Shaping an antibody against probable cold shock protein A

The target is probable cold shock protein A: MPQGTVKWFNAEKGFGFIAPEDGSADVFVHYTEIQGTGFRTLEENQKVEFEIGHSPKGPQATGVRSL

The starting antibody Fv, with its heavy (H:) and light (L:) chains each numbered sequentially: VH: QVQLPESGPRLVKPSETLSLTCSVSGEFSNVKFIIDTWIRQHPGKGLEWIGNIEDYGVTFYSPSLKTRLTISIDTSKNQFYLRLNSATAADTAVYYCARVGYGESPELSELTKETVWGQGTTVTVSS VL: DIVMTQSPLSLPVTPGEPASISCRSSQSLLLSDGLNFLDWYLQKPGQSPQLLIYLASNRASGVPDRFSGSGSGTYFTLKISRVEAEDVGVYYCMQSFSKPDTFGQGTKVEIK

Co-folded model of the target and the binder:
Amino acid sequence: MPQGTVKWFNAEKGFGFIAPEDGSADVFVHYTEIQGTGFRTLEENQKVEFEIGHSPKGPQATGVRSL
Amino acid sequence: QVQLPESGPRLVKPSETLSLTCSVSGEFSNVKFIIDTWIRQHPGKGLEWIGNIEDYGVTFYSPSLKTRLTISIDTSKNQFYLRLNSATAADTAVYYCARVGYGESPELSELTKETVWGQGTTVTVSS
Amino acid sequence: DIVMTQSPLSLPVTPGEPASISCRSSQSLLLSDGLNFLDWYLQKPGQSPQLLIYLASNRASGVPDRFSGSGSGTYFTLKISRVEAEDVGVYYCMQSFSKPDTFGQGTKVEIK
Repeated sequence: MPQGTVKWFNAEKGFGFIAPEDGSADVFVHYTEIQGTGFRTLEENQKVEFEIGHSPKGPQATGVRSL
Repeated sequence: QVQLPESGPRLVKPSETLSLTCSVSGEFSNVKFIIDTWIRQHPGKGLEWIGNIEDYGVTFYSPSLKTRLTISIDTSKNQFYLRLNSATAADTAVYYCARVGYGESPELSELTKETVWGQGTTVTVSS
Repeated sequence: DIVMTQSPLSLPVTPGEPASISCRSSQSLLLSDGLNFLDWYLQKPGQSPQLLIYLASNRASGVPDRFSGSGSGTYFTLKISRVEAEDVGVYYCMQSFSKPDTFGQGTKVEIK
């Protein structure tokens, strides 16, 4: 599964971007794709593992979990 | 280019439902998150946000209108809608739809925002 | 609700001279990552509002570089370095940090 670092995440808007570790283009993440218990949010520089999903606006991160 | 056509005056009788449609044509560049918004402007007054519907279906309504307001979307038609029940003279205003898009600058990897507004629909609530 | 307060409410200007509009919010609009969810709009006479500045300091596409935004937290400024006749209209700040989104009262800019 792809890994990356959370570049930015806005808890009020519920979205952000992940920088993949392989240097490919940043990937959009919506809070509904964050896995785990409790509050669905991410922190800047947090390490994550995710899958690449598709949307009408292009690729997005799915199944995002903390490492 | 995104365009949000809606035009022409609209007369609504008190107690009836005000219904507006915003049709969206074109696409934003590099946008990943969309917020479809309704704003109104009473005669001679400033702008008032009345509500929106976000990507993934979350709606937010102005507290003063929440009990009468419904905002919805039909993604297959690229349209979003305003319904305001139990209209009164206080609802007389120009109603704007707007599409807000967030994305990331490809060169700078910075958050970007684009917004396009419709031309506005004059709604008069009168007997 | 976050209250947005603009100053001045009326701003007569001479073409070619600078202009400045301030906006204060009742709560901070700053996230921990340095982003301020404050926009500036211009509504020219008879037109829909148009976005000038987003996230406090970024010019929207097609907006001339004579427009600039600055500020953080609770105090923000829009500056026009050299006012032109086409810049007349009502300027609004707006916060999108917390629902409901709220606008300032507007600043009417007109040629004196």

Every structure and every change in binding described here is computed, not measured.

The first mutant, H:E54D, is predicted to leave binding unaltered. H:Glu54 in CDR-H2 only grazes target Lys13, whereas the shorter aspartate hydrogen-bonds to target His30. The new bond brings no evident advantage, so the starting design remains the current lead.

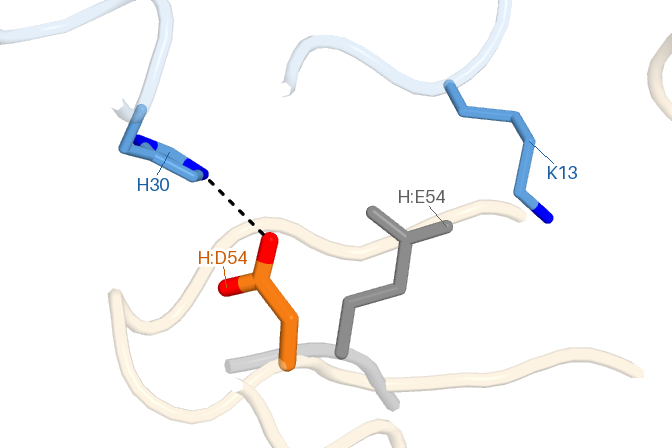
H:E54D near target Lys13 and His30, with the old side chain gray, the new one orange and target residues blue. These views use one predicted model apiece and draw its polar contacts as dashes; the text goes by what most predictions agree on, which may be fewer bonds.

In this binder, H:V31Y does not appreciably alter predicted binding. Valine and tyrosine at this CDR-H1 position both just brush target Lys57, so the added ring apparently finds little to do. The swap is not kept.

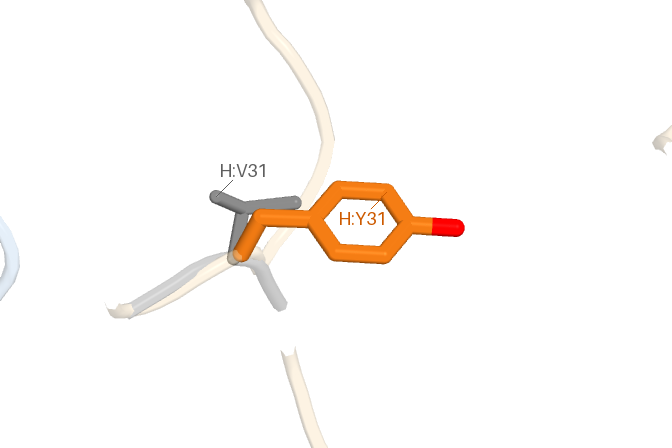
H:V31Y, with no target residue close enough to be drawn.

For modelled binding, H:Y56F is neutral. H:Tyr56 in CDR-H2 rests against target Phe28 and His30 and hydrogen-bonds to target Gln60. Phenylalanine keeps the packing and loses the bond, suggesting that the ring matters more than its hydroxyl. The current lead keeps tyrosine.

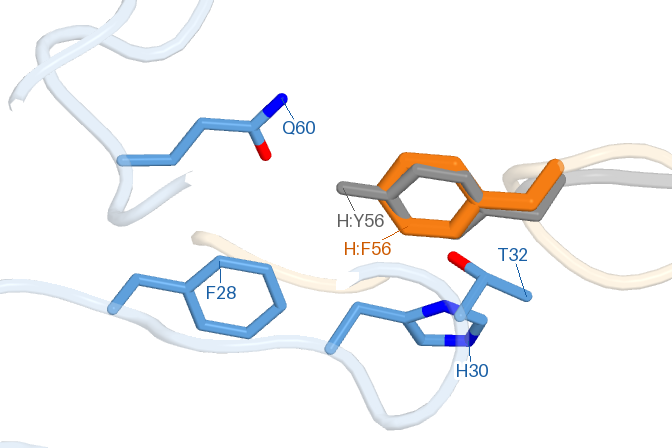
H:Y56F beside target Phe28, His30, Thr32 and Gln60.

The prediction for H:Y56R is impaired binding. The mutant cannot be placed reliably on the target, so its contacts are unknown. Since phenylalanine is tolerated, a flexible, charged arginine is probably a poor substitute for a ring against target Phe28 and His30. Tyrosine stays.

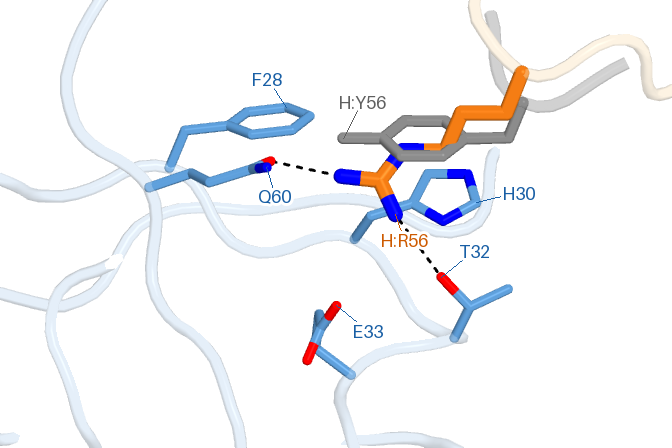
H:Y56R beside target Phe28, His30, Thr32, Glu33 and Gln60.

Together, H:I34T/H:Y102N/L:F97Y sharply reduce predicted binding and are dropped. In the current lead, H:Ile34 lies against target Lys57, H:Tyr102 in CDR-H3 meets target Phe15, and L:Phe97 skims target Glu12. The mutant has no trustworthy pose. Making two packing residues smaller and more polar may be the cost, but no swap is isolated.

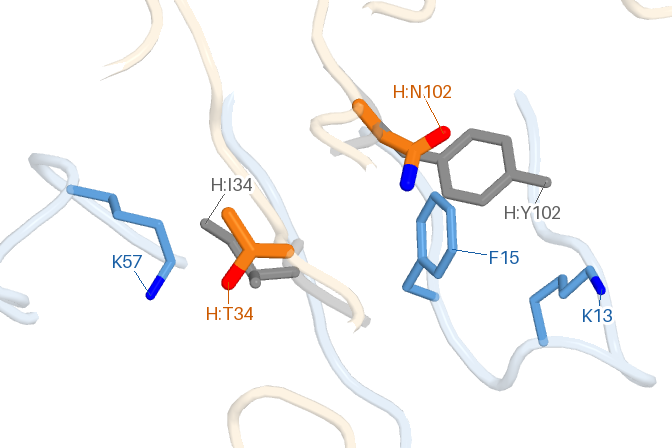
H:Y102N and H:I34T laid onto the earlier design's pose, with target Lys13, Phe15 and Lys57.

For computed binding, H:E54W is strongly detrimental and is discarded. The glutamate makes only glancing contact with target Lys13, and the tryptophan mutant yields no dependable arrangement. Because aspartate is tolerated, the position may need a small or acidic side chain, though the contacts do not settle this.

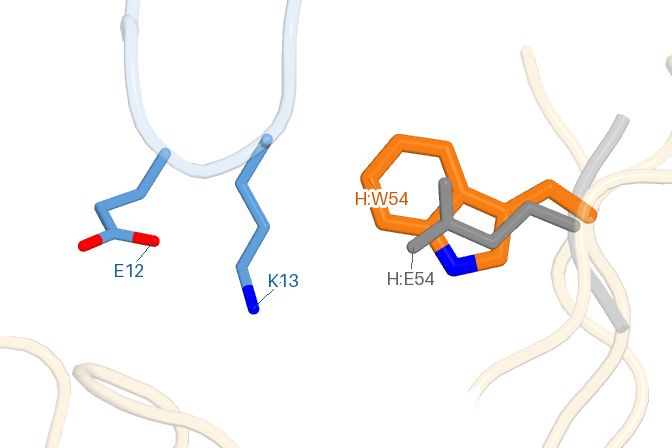
H:E54W laid onto the earlier design's pose, with target Glu12 and Lys13.

The model gives H:F33L/H:E104L/L:S32R improved binding. In CDR-H1, H:Leu33 keeps the phenylalanine's contacts with target Phe15 and Phe28 but not His30. In CDR-H3, H:Leu104 still covers target Phe17, without holding a negative charge beside target Asp26 as the glutamate does. In CDR-L1, L:Arg32 reaches target Trp8, where serine has no steady partner.

Nearby, H:Glu54 gains a hydrogen bond to target His30, H:Lys32 gains a backbone bond to target Lys57, and H:Leu111 reaches target Phe17. H:Ile34 leaves target Lys57, H:Ser109 loses its bond to target Lys7, and the charge of L:Lys99 is no longer close to target Lys13. Less repulsion and new packing are plausible causes, but the credit belongs to the set. All three swaps enter the current lead.

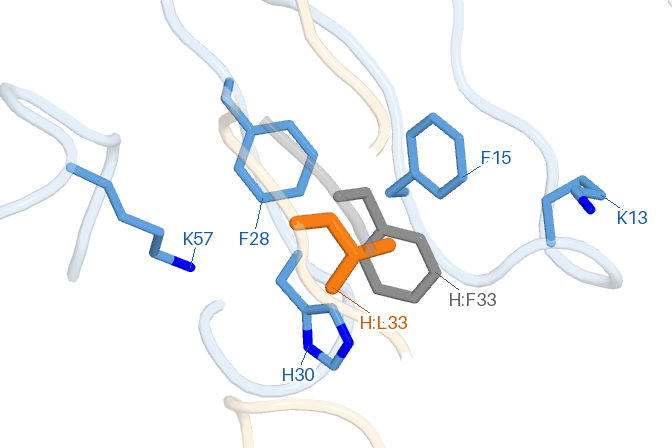
H:F33L among target Lys13, Phe15, Phe28, His30 and Lys57.

In this new background, H:Y102T/H:L104I/H:L111F greatly reduces expected binding and is rejected. The original CDR-H3 residues cover aromatic side chains: H:Tyr102 meets target Phe15, H:Leu104 meets target Phe17, and H:Leu111 touches both plus target Trp8. No reliable pose emerges. Two of the swaps stay hydrophobic, so altered shape may matter, although losing the tyrosine could suffice.

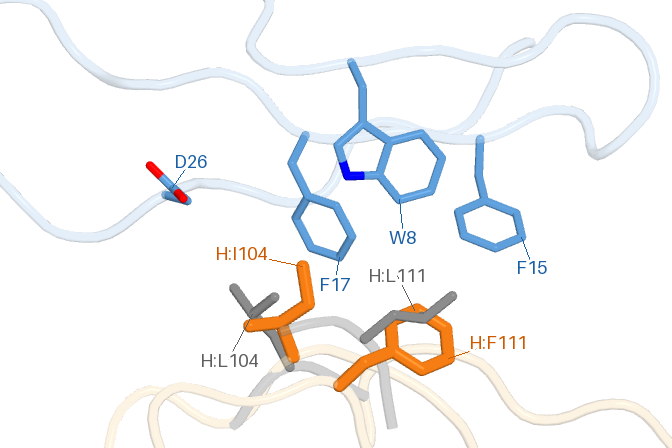
H:L111F and H:L104I laid onto the earlier design's pose, with target Trp8, Phe15, Phe17 and Asp26.

For predicted binding, H:V31Y is again neutral. This time tyrosine settles against target Lys57, which valine hardly reaches, while H:Tyr56 stops packing against target Gln60. Gain and loss may cancel, and valine stays.

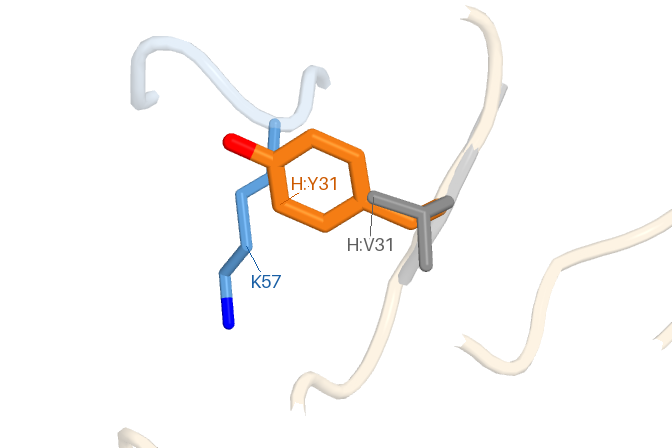
H:V31Y next to target Lys57.

Modelling H:Y56Q/L:R32N/L:F37E gives impaired binding. H:Gln56 keeps contact with target His30 but gives up the tyrosine's hold on target Phe28 and Gln60. L:Asn32 trades packing against target Trp8 for hydrogen bonds to it and to the backbone of target Phe9. L:Glu37 lies against target Lys13, as the phenylalanine does, and adds a salt bridge.

Elsewhere, packing grows around target Lys13 and Lys57, but H:Leu111 leaves target Phe17 and H:Lys32 loses a backbone bond to target Lys57. New polar bonds apparently fail to repay lost aromatic packing, perhaps because polar groups must shed water to form them. The current lead stands.

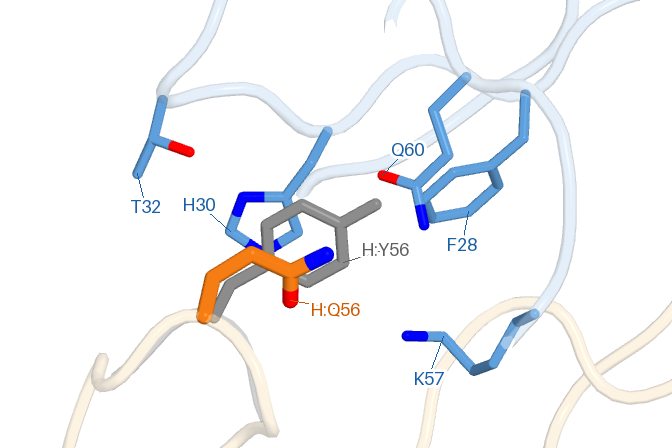
H:Y56Q with target Phe28, His30, Thr32, Lys57 and Gln60.

In this binder, H:K32E/L:F37N/L:S98Y severely reduces computed binding and is set aside. Beforehand, H:Lys32 touches target Phe28 and hydrogen-bonds to target Lys57, L:Phe37 leans on target Lys13, and L:Ser98 in CDR-L3 hydrogen-bonds to target Glu12. With three loops changed and no credible pose, the loss cannot be assigned to one swap.

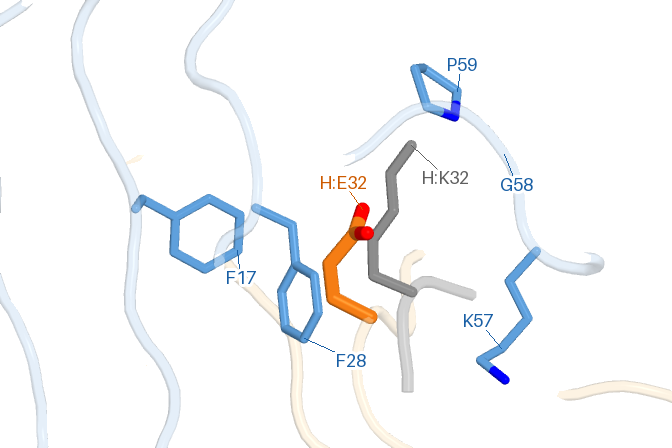
H:K32E with target Phe17, Phe28, Lys57, Gly58 and Pro59.

For modelled binding, H:D55V/H:Y102H/L:F37Y is highly detrimental and is not kept. Valine cannot form the salt bridge that H:Asp55 in CDR-H2 makes with target Lys57, and the other swaps alter the rings facing target Phe15 and Lys13. The missing charge is a reasonable suspect, but the mutant's placement is too uncertain to tell.

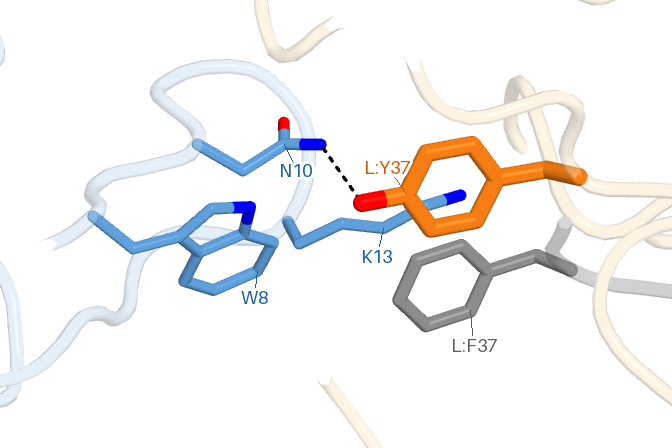
L:F37Y with target Trp8, Asn10 and Lys13.

The prediction for H:V31W/H:L111F/L:S98Y is greatly impaired binding. H:Trp31, like valine, scarcely meets target Lys57. H:Phe111 retains the leucine's contacts with target Trp8 and Phe17 but loses Phe15, and L:Tyr98 replaces a hydrogen bond to target Glu12 with packing. L:Phe37 gains target Trp8, while L:Lys99 approaches the like charge of target Lys13. Both H:L111F and L:S98Y recur from earlier large losses, which casts suspicion on bulk at those sites without proving it. None of the swaps is kept.

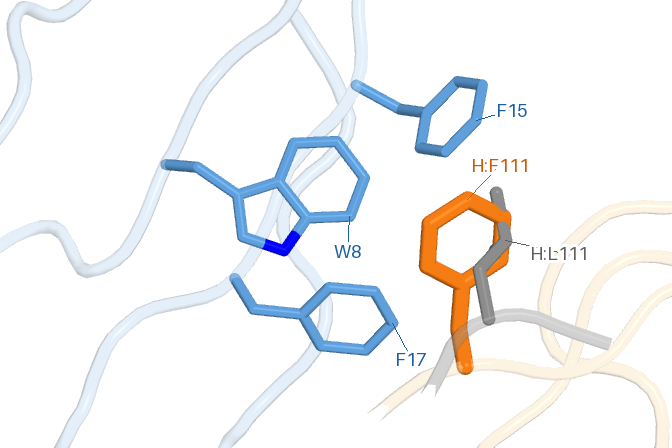
H:L111F against target Trp8, Phe15 and Phe17.

On its own, L:L35V reduces predicted binding. L:Leu35 in CDR-L1 rests on target Trp8, and valine, seemingly too short, makes no lasting contact. H:Leu111 also loses target Phe17, while H:Tyr102 and the positive charge of L:Lys99 draw close to target Lys13. Leucine stays.

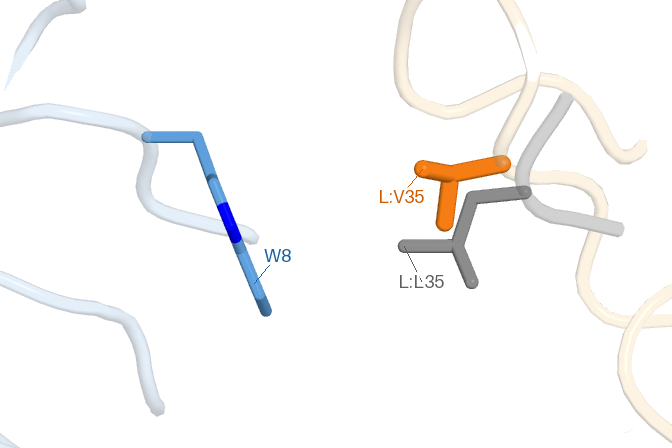
L:L35V beside target Trp8.

For computed binding, H:K32D is beneficial. The CDR-H1 lysine contacts target Phe28 and Lys57. Aspartate lies against both target Phe17 and Phe28, and its backbone hydrogen-bonds to target Lys57 and Gln60. L:Ser98 adds packing against target Glu12, while H:Tyr56 loses its packing against target Gln60.

A short side chain may let the loop sit more snugly. Negative charge alone is an unsafe explanation, since glutamate here is part of a much poorer triple mutant. H:Asp32 joins the current lead.

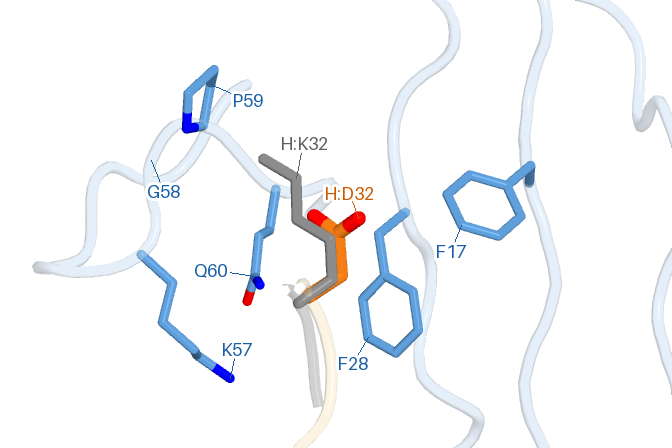
H:K32D with target Phe17, Phe28, Lys57, Gly58, Pro59 and Gln60.

The model gives L:K99A improved binding. L:Lys99 in CDR-L3 presses against target Lys13, bringing two positive charges together. Alanine hardly touches that lysine, which now packs against H:Phe60. Relief of repulsion is the likely benefit, and the swap is kept.

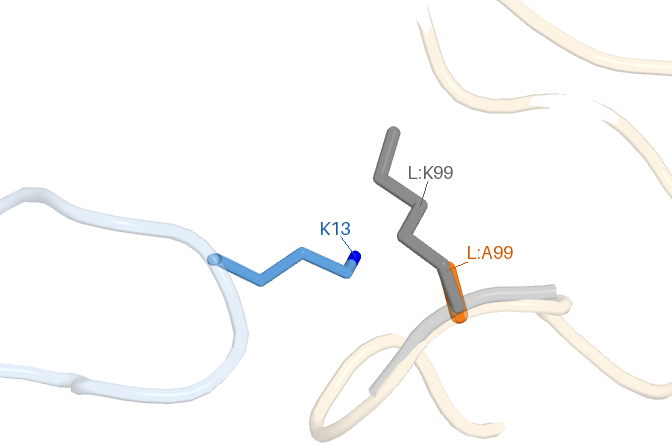
L:K99A beside target Lys13.

The best design overall carries H:K32D/H:F33L/H:E104L/L:S32R/L:K99A and is predicted to bind far better than the start, with a confidently modelled interface: VH: QVQLPESGPRLVKPSETLSLTCSVSGEFSNVDLIIDTWIRQHPGKGLEWIGNIEDYGVTFYSPSLKTRLTISIDTSKNQFYLRLNSATAADTAVYYCARVGYGLSPELSELTKETVWGQGTTVTVSS VL: DIVMTQSPLSLPVTPGEPASISCRSSQSLLLRDGLNFLDWYLQKPGQSPQLLIYLASNRASGVPDRFSGSGSGTYFTLKISRVEAEDVGVYYCMQSFSAPDTFGQGTKVEIK

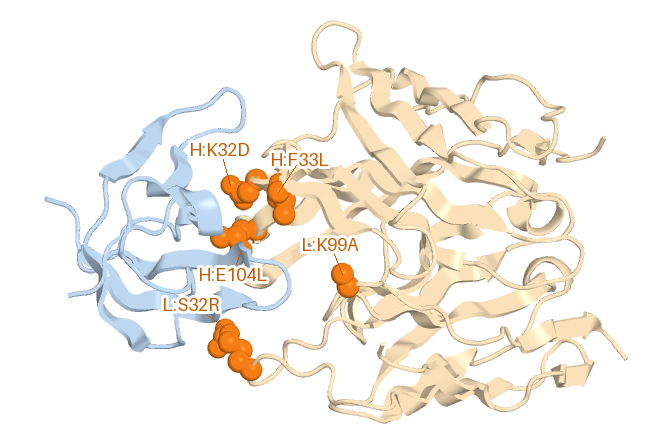
The whole final complex, with the target pale blue, the binder pale orange and side chains that differ from the start as orange spheres.

The predictions favor a binder that covers this target's aromatic side chains with well-fitted, mostly hydrophobic ones. H:Leu33 and H:Tyr102 meet target Phe15, H:Leu104 meets target Phe17, and a ring at H:56, tyrosine or phenylalanine, meets target Phe28 and His30. Target Trp8 is surrounded by H:Leu111, L:Leu31, L:Arg32, L:Leu35 and L:Phe37. Around this core, the favored design has a short aspartate at H:32, an acid at H:54 for target His30, H:Asp55 paired with target Lys57, and L:Ser98 bonded to target Glu12. A small neutral residue suits L:99, near the salt bridge between L:Asp101 and target Lys13.

The predictions argue against positive charge beside target Lys13, tryptophan at H:54, arginine at H:56 and shortening L:Leu35 to valine, while tyrosine at H:31 gains nothing. Less certainly, because the evidence comes from combined swaps, they favor keeping negative charge away from target Asp26 and leaving H:Tyr102, H:Leu111, L:Phe37 and L:Ser98 as they are.